Designing a minibinder against Ferrimonas SufE

The surface this binder covers is built from helices and neighbouring loops, with aromatic and other nonpolar side chains lying among positively charged ones. It belongs to the Fe-S metabolism associated protein SufE from Ferrimonas, and the 71-residue binder meets it with its second and third helices. Every structure and binding outcome here is computed, and nothing has been measured.

Target sequence: MIPSEAAFRENPVGPTLTREQLDAELKAQGHWQGRYRLLMKLGSRMPALAPQWHKADAEVAGCESATWLYHQELEGRHYFLADSEARIVRGLLVLVLAACNGRSSAELAQVGLDEWFRELGLADHLSPSRASGLNAVVRQILALADQI

Starting binder: SRRRRLRRKFVRLLRRIFRRGDFTEDAFDELYDVFNEAINAIDDDGDGDEEEIDFLDAGFKLFFDAFLDHQ

Folding the sequences together gives this model.
Amino acid sequence: MIPSEAAFRENPVGPTLTREQLDAELKAQGHWQGRYRLLMKLGSRMPALAPQWHKADAEVAGCESATWLYHQELEGRHYFLADSEARIVRGLLVLVLAACNGRSSAELAQVGLDEWFRELGLADHLSPSRASGLNAVVRQILALADQI
Amino acid sequence: SRRRRLRRKFVRLLRRIFRRGDFTEDAFDELYDVFNEAINAIDDDGDGDEEEIDFLDAGFKLFFDAFLDHQ
């Protein structure tokens, strides 16, 4: 059992809180420290998953903090809902979902998250465990979208 | 001077955070505000003191790594 189709379509991350808007807001911060400060605040703007959706089968393996991911394909486009116990991870998930939500499989293959995170200066300051967990989320997104 | 005062304030705040184990969002905001003022004071003087900038960056990084471990 997964969240309703309406929950996926109504998620503001992607259609309202867009990759382009987030890129501009983060680049307006003069230093990597300010960008991470903004990420923590952005994580509060992502809807939390209700406790009933904190299911073991939705947990992303390889994340040190509990992290959940749900997926639905609607009319050839992929939609994701996510949550995490760690506030900095929630902020990183806002960026990931803004880049990935509402995209076709072909578009997801070209989303360029690694390049974007390097461009924003975020990659150099993640701990190894946070970087590994983020990569696990991205791999699962791509795997889910690659299913035919 | 303003730069020296802000650098001292940054060090005192960083020491207090570590002494108390206060790795919270409020501490992040407070440390960032002082860090940003200190960077702006260096930029305003226009002398491009990379050693002072590196010192502030290293101090903030020390906090940030500990903050991540307390999430």

Each round makes one or more substitutions in the working design, the best binder so far, and is judged against it.

Round 1. What happens with Y32->F, F64->M and F67->M together? Binder Y32 rests on target Q33, G34 and R37, binder F64 on target W32, Y36 and H125, and binder F67 on target M40.

Result: Predicted affinity falls, and the working design stays. The variant has no reliable placement on the target. Trading two rings for flexible chains may loosen the fit, but the lost tyrosine hydroxyl could also matter.

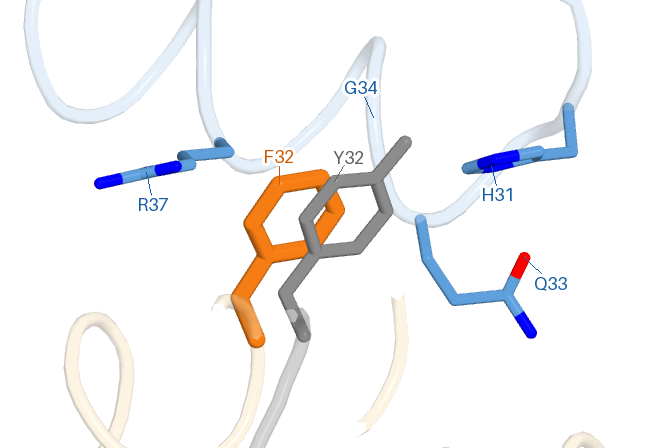
Y32->F beside target H31, Q33, G34 and R37, with the old side chain gray, the new one orange and target residues blue. These views use one predicted model apiece and draw its polar contacts as dashes; a bond that most other predictions lack is treated as absent in the text.

Round 2. How does E25->D fare? Binder E25, in the second helix, lies against target M40 and R87 and forms a salt bridge with R87.

Result: Predicted affinity is about level, so E25 stays. The shorter aspartate loses M40 but keeps the salt bridge, while binder F60 gains target W32 and binder Q71 hydrogen bonds to R87. Charge seems to matter more here than length.

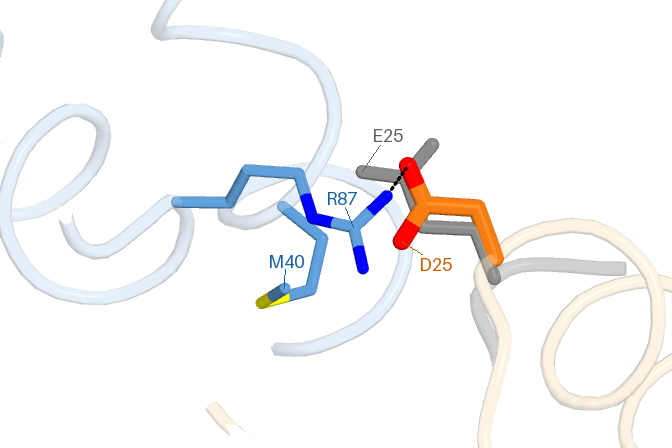
E25->D with target M40 and R87.

Round 3. What does F35->W do? Binder F35, also in the second helix, sits against target H31 and Q33.

Result: Predicted affinity rises, and W35 joins the working design. Tryptophan has the same partners, and its broader ring probably covers them better. Elsewhere binder F60 gains contact with target W32, while binder D57 loses its hydrogen bond to that residue.

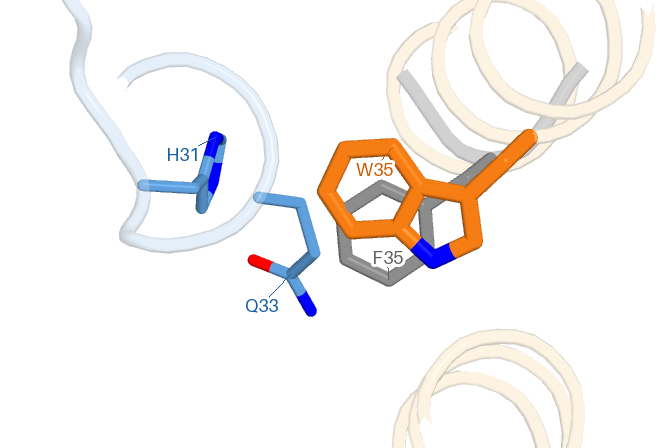
F35->W with target H31 and Q33.

Round 4. What follows from F67->P? In the working design, binder F67, late in the third helix, only grazes target M40.

Result: There is a large fall in predicted affinity, and F67 stays. No dependable complex emerges. So light a contact hardly explains this; more likely proline, which lacks a backbone amide hydrogen, distorts the helix.

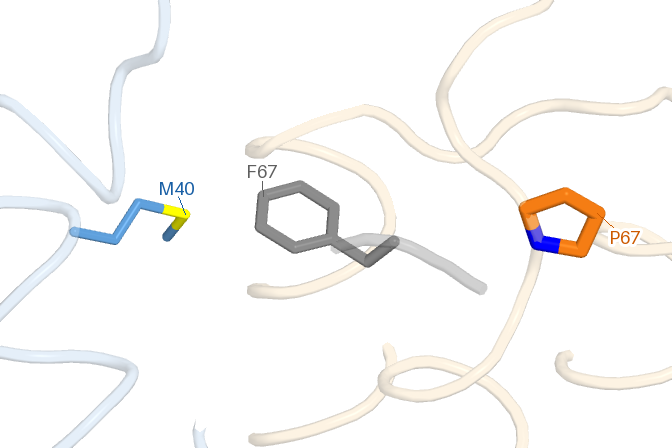
F67->P near target M40, with the variant laid onto the earlier design's pose.

Round 5. How do E25->K, Y32->W and L68->N act together? Binder E25 pairs with target R87 and touches M40, and binder Y32 covers target Q33, G34 and R37. Binder L68 touches target I88 and makes a backbone hydrogen bond with R130.

Result: Predicted affinity falls steeply, and all three are discarded. The binder's position becomes uncertain. Lysine could repel R87, tryptophan could crowd its site, and asparagine is a poor partner for isoleucine, but these effects cannot be separated.

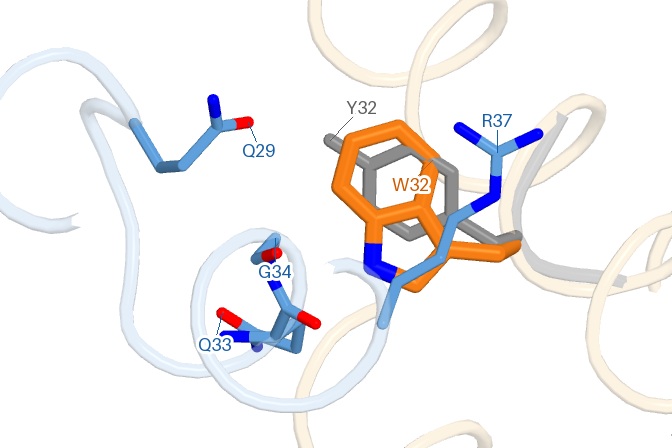
Y32->W near target Q29, Q33, G34 and R37, with the variant laid onto the earlier design's pose.

Round 6. What about Y32->L alone? The binder's tyrosine lies across target Q33, G34 and R37.

Result: This one substitution makes predicted affinity fall sharply, so Y32 stays. The binder finds no convincing placement. A flat ring can lie close over a glycine and alongside an arginine, which branched leucine probably cannot imitate.

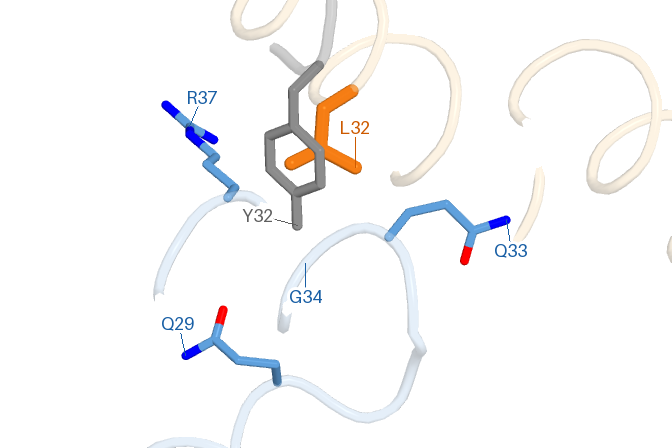
Y32->L with target Q29, Q33, G34 and R37.

Round 7. What comes of F28->L, D57->I and D69->Y? Binder F28 nestles against target Y36, R37 and M40. In the third helix, binder D57 hydrogen bonds to target Q33, and binder D69 has no lasting contact.

Result: Predicted affinity falls a long way, and none is kept. The modelled complex is too uncertain to read. Losing the ring at 28 or the polar group at 57 could be responsible, and the new tyrosine cannot be ruled out.

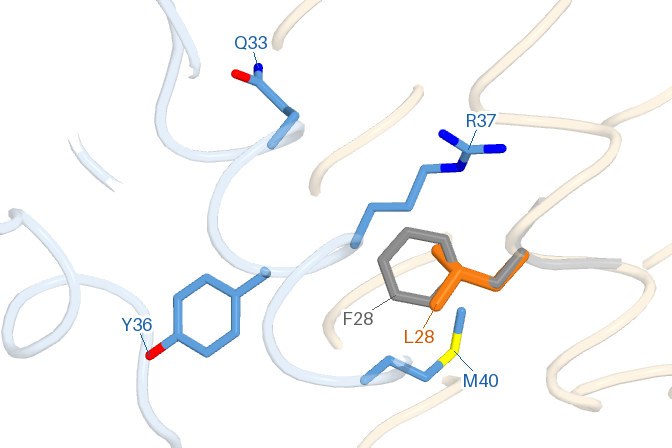
F28->L near target Q33, Y36, R37 and M40, with the variant laid onto the earlier design's pose.

Round 8. What is the effect of E25->K, D29->E and K61->R? Binder E25 forms a salt bridge with target R87, and binder D29 does so with target R37 and K41. Binder K61 leans on target W32 and H125.

Result: The set is dropped after a large fall in predicted affinity. No trustworthy binding position remains. Two substitutions preserve charge, making the reversal beside R87 the natural suspect, though it is not tested alone.

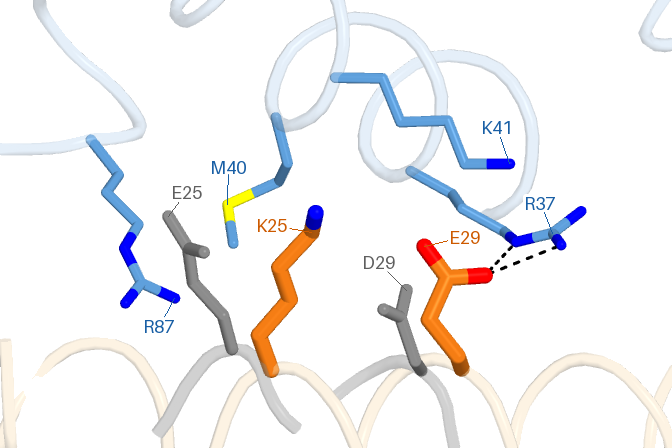
E25->K and D29->E with target R37, M40, K41 and R87.

Round 9. What does D29->Q bring? The binder's aspartate pairs with the positive charges of target R37 and K41.

Result: Predicted affinity falls, and D29 stays. Glutamine touches R37 but forms neither salt bridge. Binder D33 also loses its bridge to R37, binder E25 leaves target M40, and binder F60 leaves target W32. A negative charge here probably helps seat the whole helix.

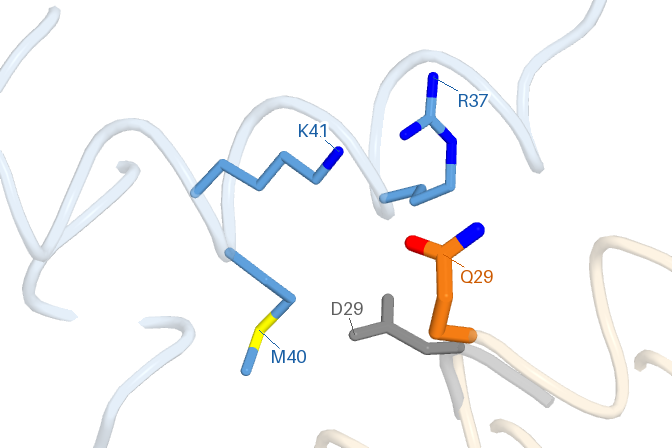
D29->Q with target R37, M40 and K41.

Round 10. How do D57->N, K61->R and F64->L fare along the third helix? Binder D57 hydrogen bonds to target Q33. Binder K61 and F64 both touch target W32 and H125, and F64 also meets target Y36.

Result: Together they make predicted affinity fall, and the working design is unchanged. N57 keeps the hydrogen bond, R61 adds one to H125, and binder Q71 gains target I88 and R130. L64, however, no longer reaches H125. The missing ring may outweigh those gains, though no single substitution is isolated.

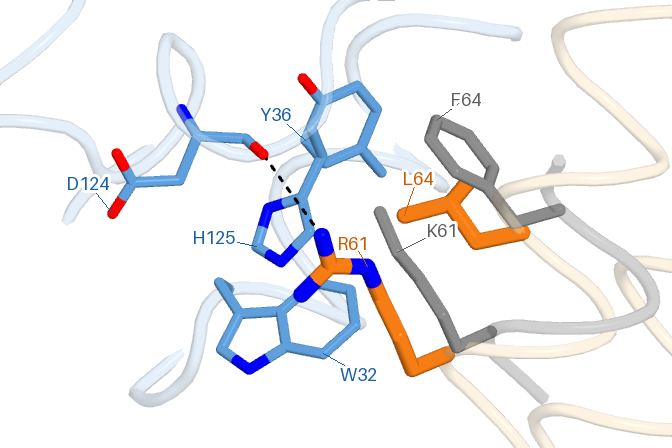
F64->L and K61->R with target W32, Y36, D124 and H125.

Round 11. What happens with K61->L alone? The binder's lysine stretches along target W32 and H125.

Result: K61 stays, because predicted affinity falls. Leucine touches only W32, while binder F60 loses W32 and binder F64 loses H125. The shorter, branched side chain may unsettle the neighbouring rings, and the lost charge may contribute.

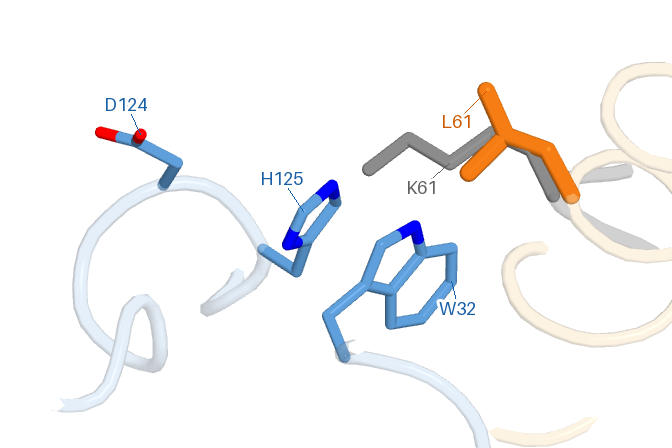
K61->L with target W32, D124 and H125.

Round 12. What do E25->K, D33->E and L68->P do? Binder E25 and D33 form salt bridges with target R87 and R37, respectively. Binder L68 meets target I88 and, through the backbone, R130.

Result: Predicted affinity falls heavily, and nothing carries forward. The binder cannot be placed with confidence. Either the charge reversal or a proline within the helix might be enough, so little can be concluded about position 33.

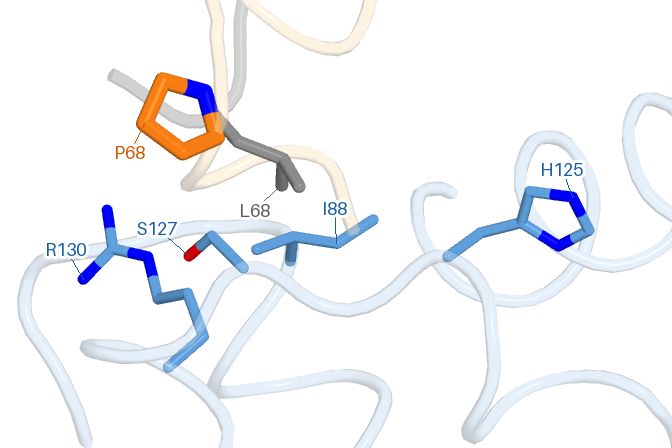
L68->P near target I88, H125, S127 and R130, with the variant laid onto the earlier design's pose.

Round 13. How does F64->R turn out? Binder F64 sits among the rings of target W32, Y36 and H125.

Result: Predicted affinity falls, leaving F64 in place. Arginine keeps the same partners and hydrogen bonds to H125, but binder K61 loses H125 and binder L68 loses its bond to target R130. Burying a charge among these rings probably costs more than the new bond returns.

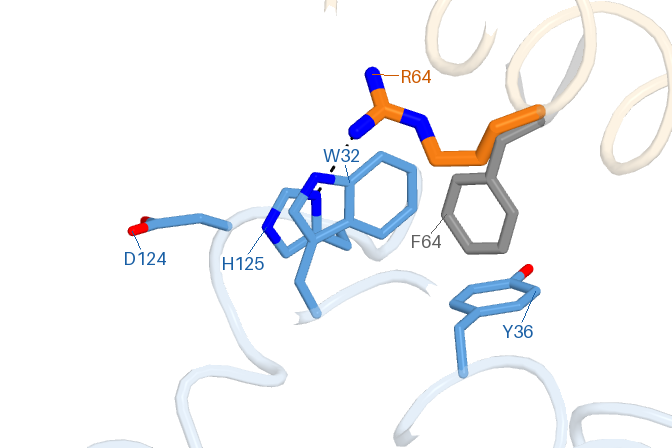
F64->R with target W32, Y36, D124 and H125.

Round 14. And F64->Q? This replaces the same binder ring, beside target W32, Y36 and H125, with a neutral amide.

Result: The fall in predicted affinity is large, and F64 again stays. No credible complex forms. Glutamine is polar and lacks arginine's reach and broad, flat tip, so it presumably fills this aromatic site even less well.

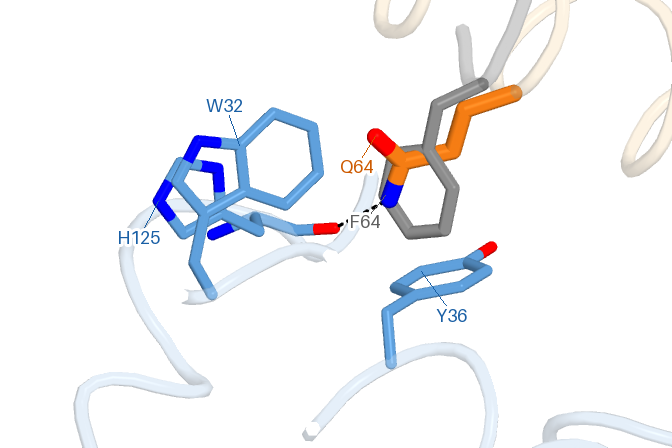
F64->Q with target W32, Y36 and H125.

Round 15. What results from E25->D, F64->L and D65->N? Binder E25 contacts target M40 and R87, binder F64 contacts target W32, Y36 and H125, and binder D65 has no persistent partner.

Result: Predicted affinity falls, and the set is rejected. D25 keeps the salt bridge, N65 stays clear of the target, and L64 again misses H125. Since E25->D alone makes little difference, leucine is the likeliest cause, though N65 is not excluded.

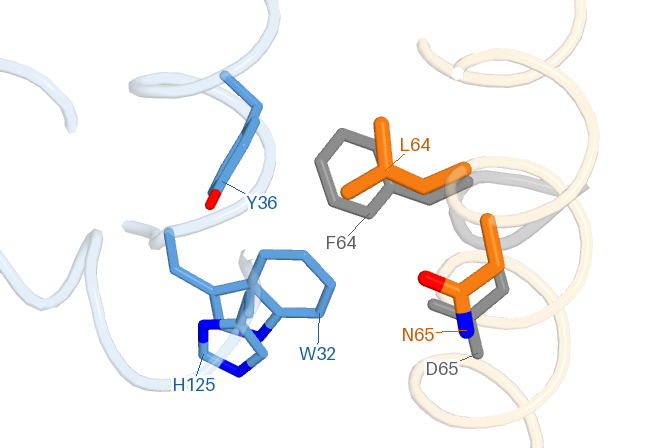
F64->L and D65->N with target W32, Y36 and H125.

Round 16. What does E25->Q change? The binder's glutamate touches target M40 and pairs with target R87.

Result: With glutamine, predicted affinity falls, so E25 stays. A hydrogen bond to R87 replaces the salt bridge, and binder F28, D33 and F64 lose contacts with target Y36, R37 and H125, respectively. Aspartate is tolerated and this similarly shaped amide is not, which points to charge as the requirement.

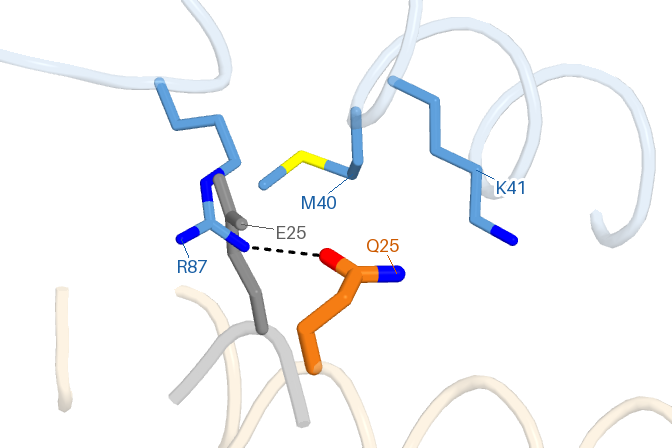
E25->Q with target M40, K41 and R87.

Round 17. How does D57->N do alone? Binder D57 hydrogen bonds to target Q33.

Result: Predicted affinity rises, and N57 enters the working design. Asparagine only brushes Q33, and binder K61 loses target H125, so the contacts do not explain the gain. Removing a charge from an acidic helix may help. The fall in round 10 now looks attributable to the other substitutions there.

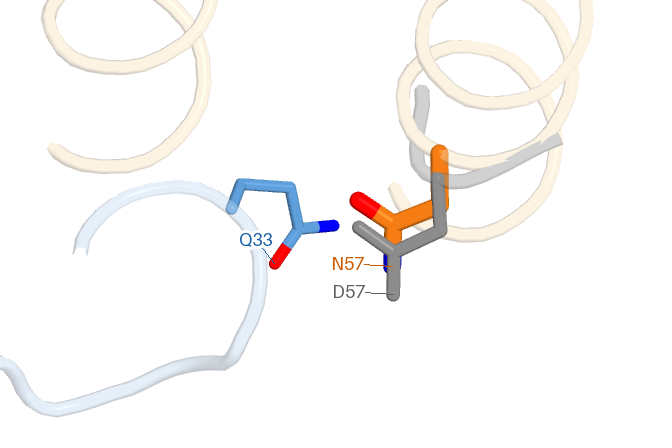
D57->N with target Q33.

Round 18. What follows from Y32->F, F60->L and Q71->S? Binder Y32 now covers target H31, Q33, G34 and R37, and binder F60 lies on target W32 and Q33. Binder Q71, at the chain's end, touches target A86 and makes backbone-mediated hydrogen bonds with target S65, R87 and R130.

Result: Predicted affinity falls markedly, and all three are set aside. The bound arrangement is no longer well defined. Each substitution trims a contacting side chain, so the cost may be shared.

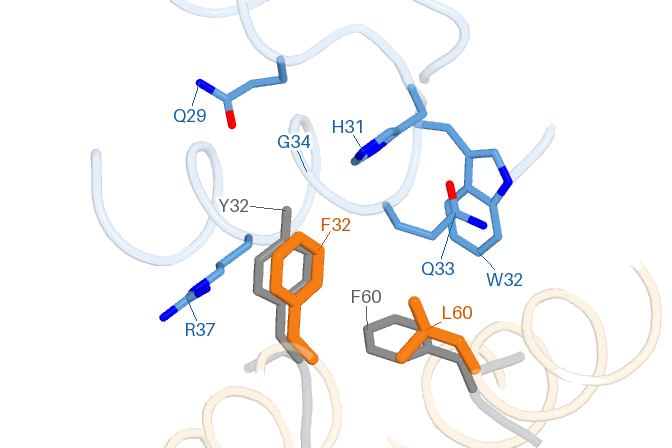
Y32->F and F60->L with target Q29, H31, W32, Q33, G34 and R37.

Round 19. What comes of D33->G, D54->S and H70->N? Binder D33 forms a salt bridge with target R37, while binder D54 and H70, in the third helix, have no steady partners.

Result: Predicted affinity rises, and all three are carried forward. None of the new residues keeps a target contact, but binder F67 gains target I88. The salt bridge from 33 appears dispensable, perhaps because binder D29 still pairs with R37. The contacts explain little, and no one substitution can be credited.

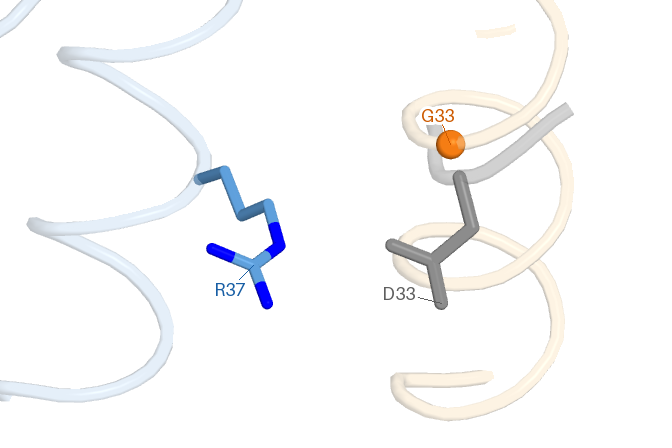
D33->G with target R37.

The best design overall carries D33->G, F35->W, D54->S, D57->N and H70->N. Its predicted affinity is far above that of the starting binder, and its interface is modelled with confidence.

Final binder: SRRRRLRRKFVRLLRRIFRRGDFTEDAFDELYGVWNEAINAIDDDGDGDEEEISFLNAGFKLFFDAFLDNQ

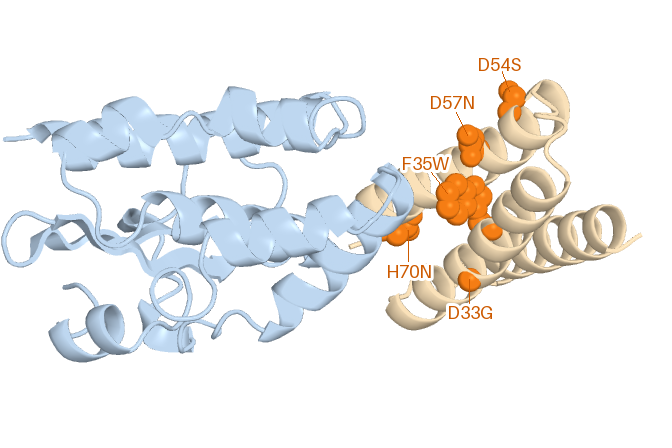
The whole final complex, with the target pale blue, the binder pale orange and side chains that differ from the start as orange spheres.

What does this target want from a binder? The predictions favor aromatic side chains at the centre, especially binder Y32 over target Q33, G34 and R37, binder W35 against target H31 and Q33, and binder F64 among target W32, Y36 and H125. Binder F28, F60, F67 and L68 complete the nonpolar face, though their individual contributions are less certain.

Beside that face, the predictions favor an acid at binder 25, either glutamate or aspartate, for target R87, and aspartate at 29 for target R37 and K41. They prefer asparagine to aspartate at 57 and lysine to leucine at 61, while 33 needs no salt bridge. They argue against neutralizing or reversing the charge at 25, neutralizing 29, replacing the rings at 32 and 64 with nonaromatic side chains, and putting proline in the third helix.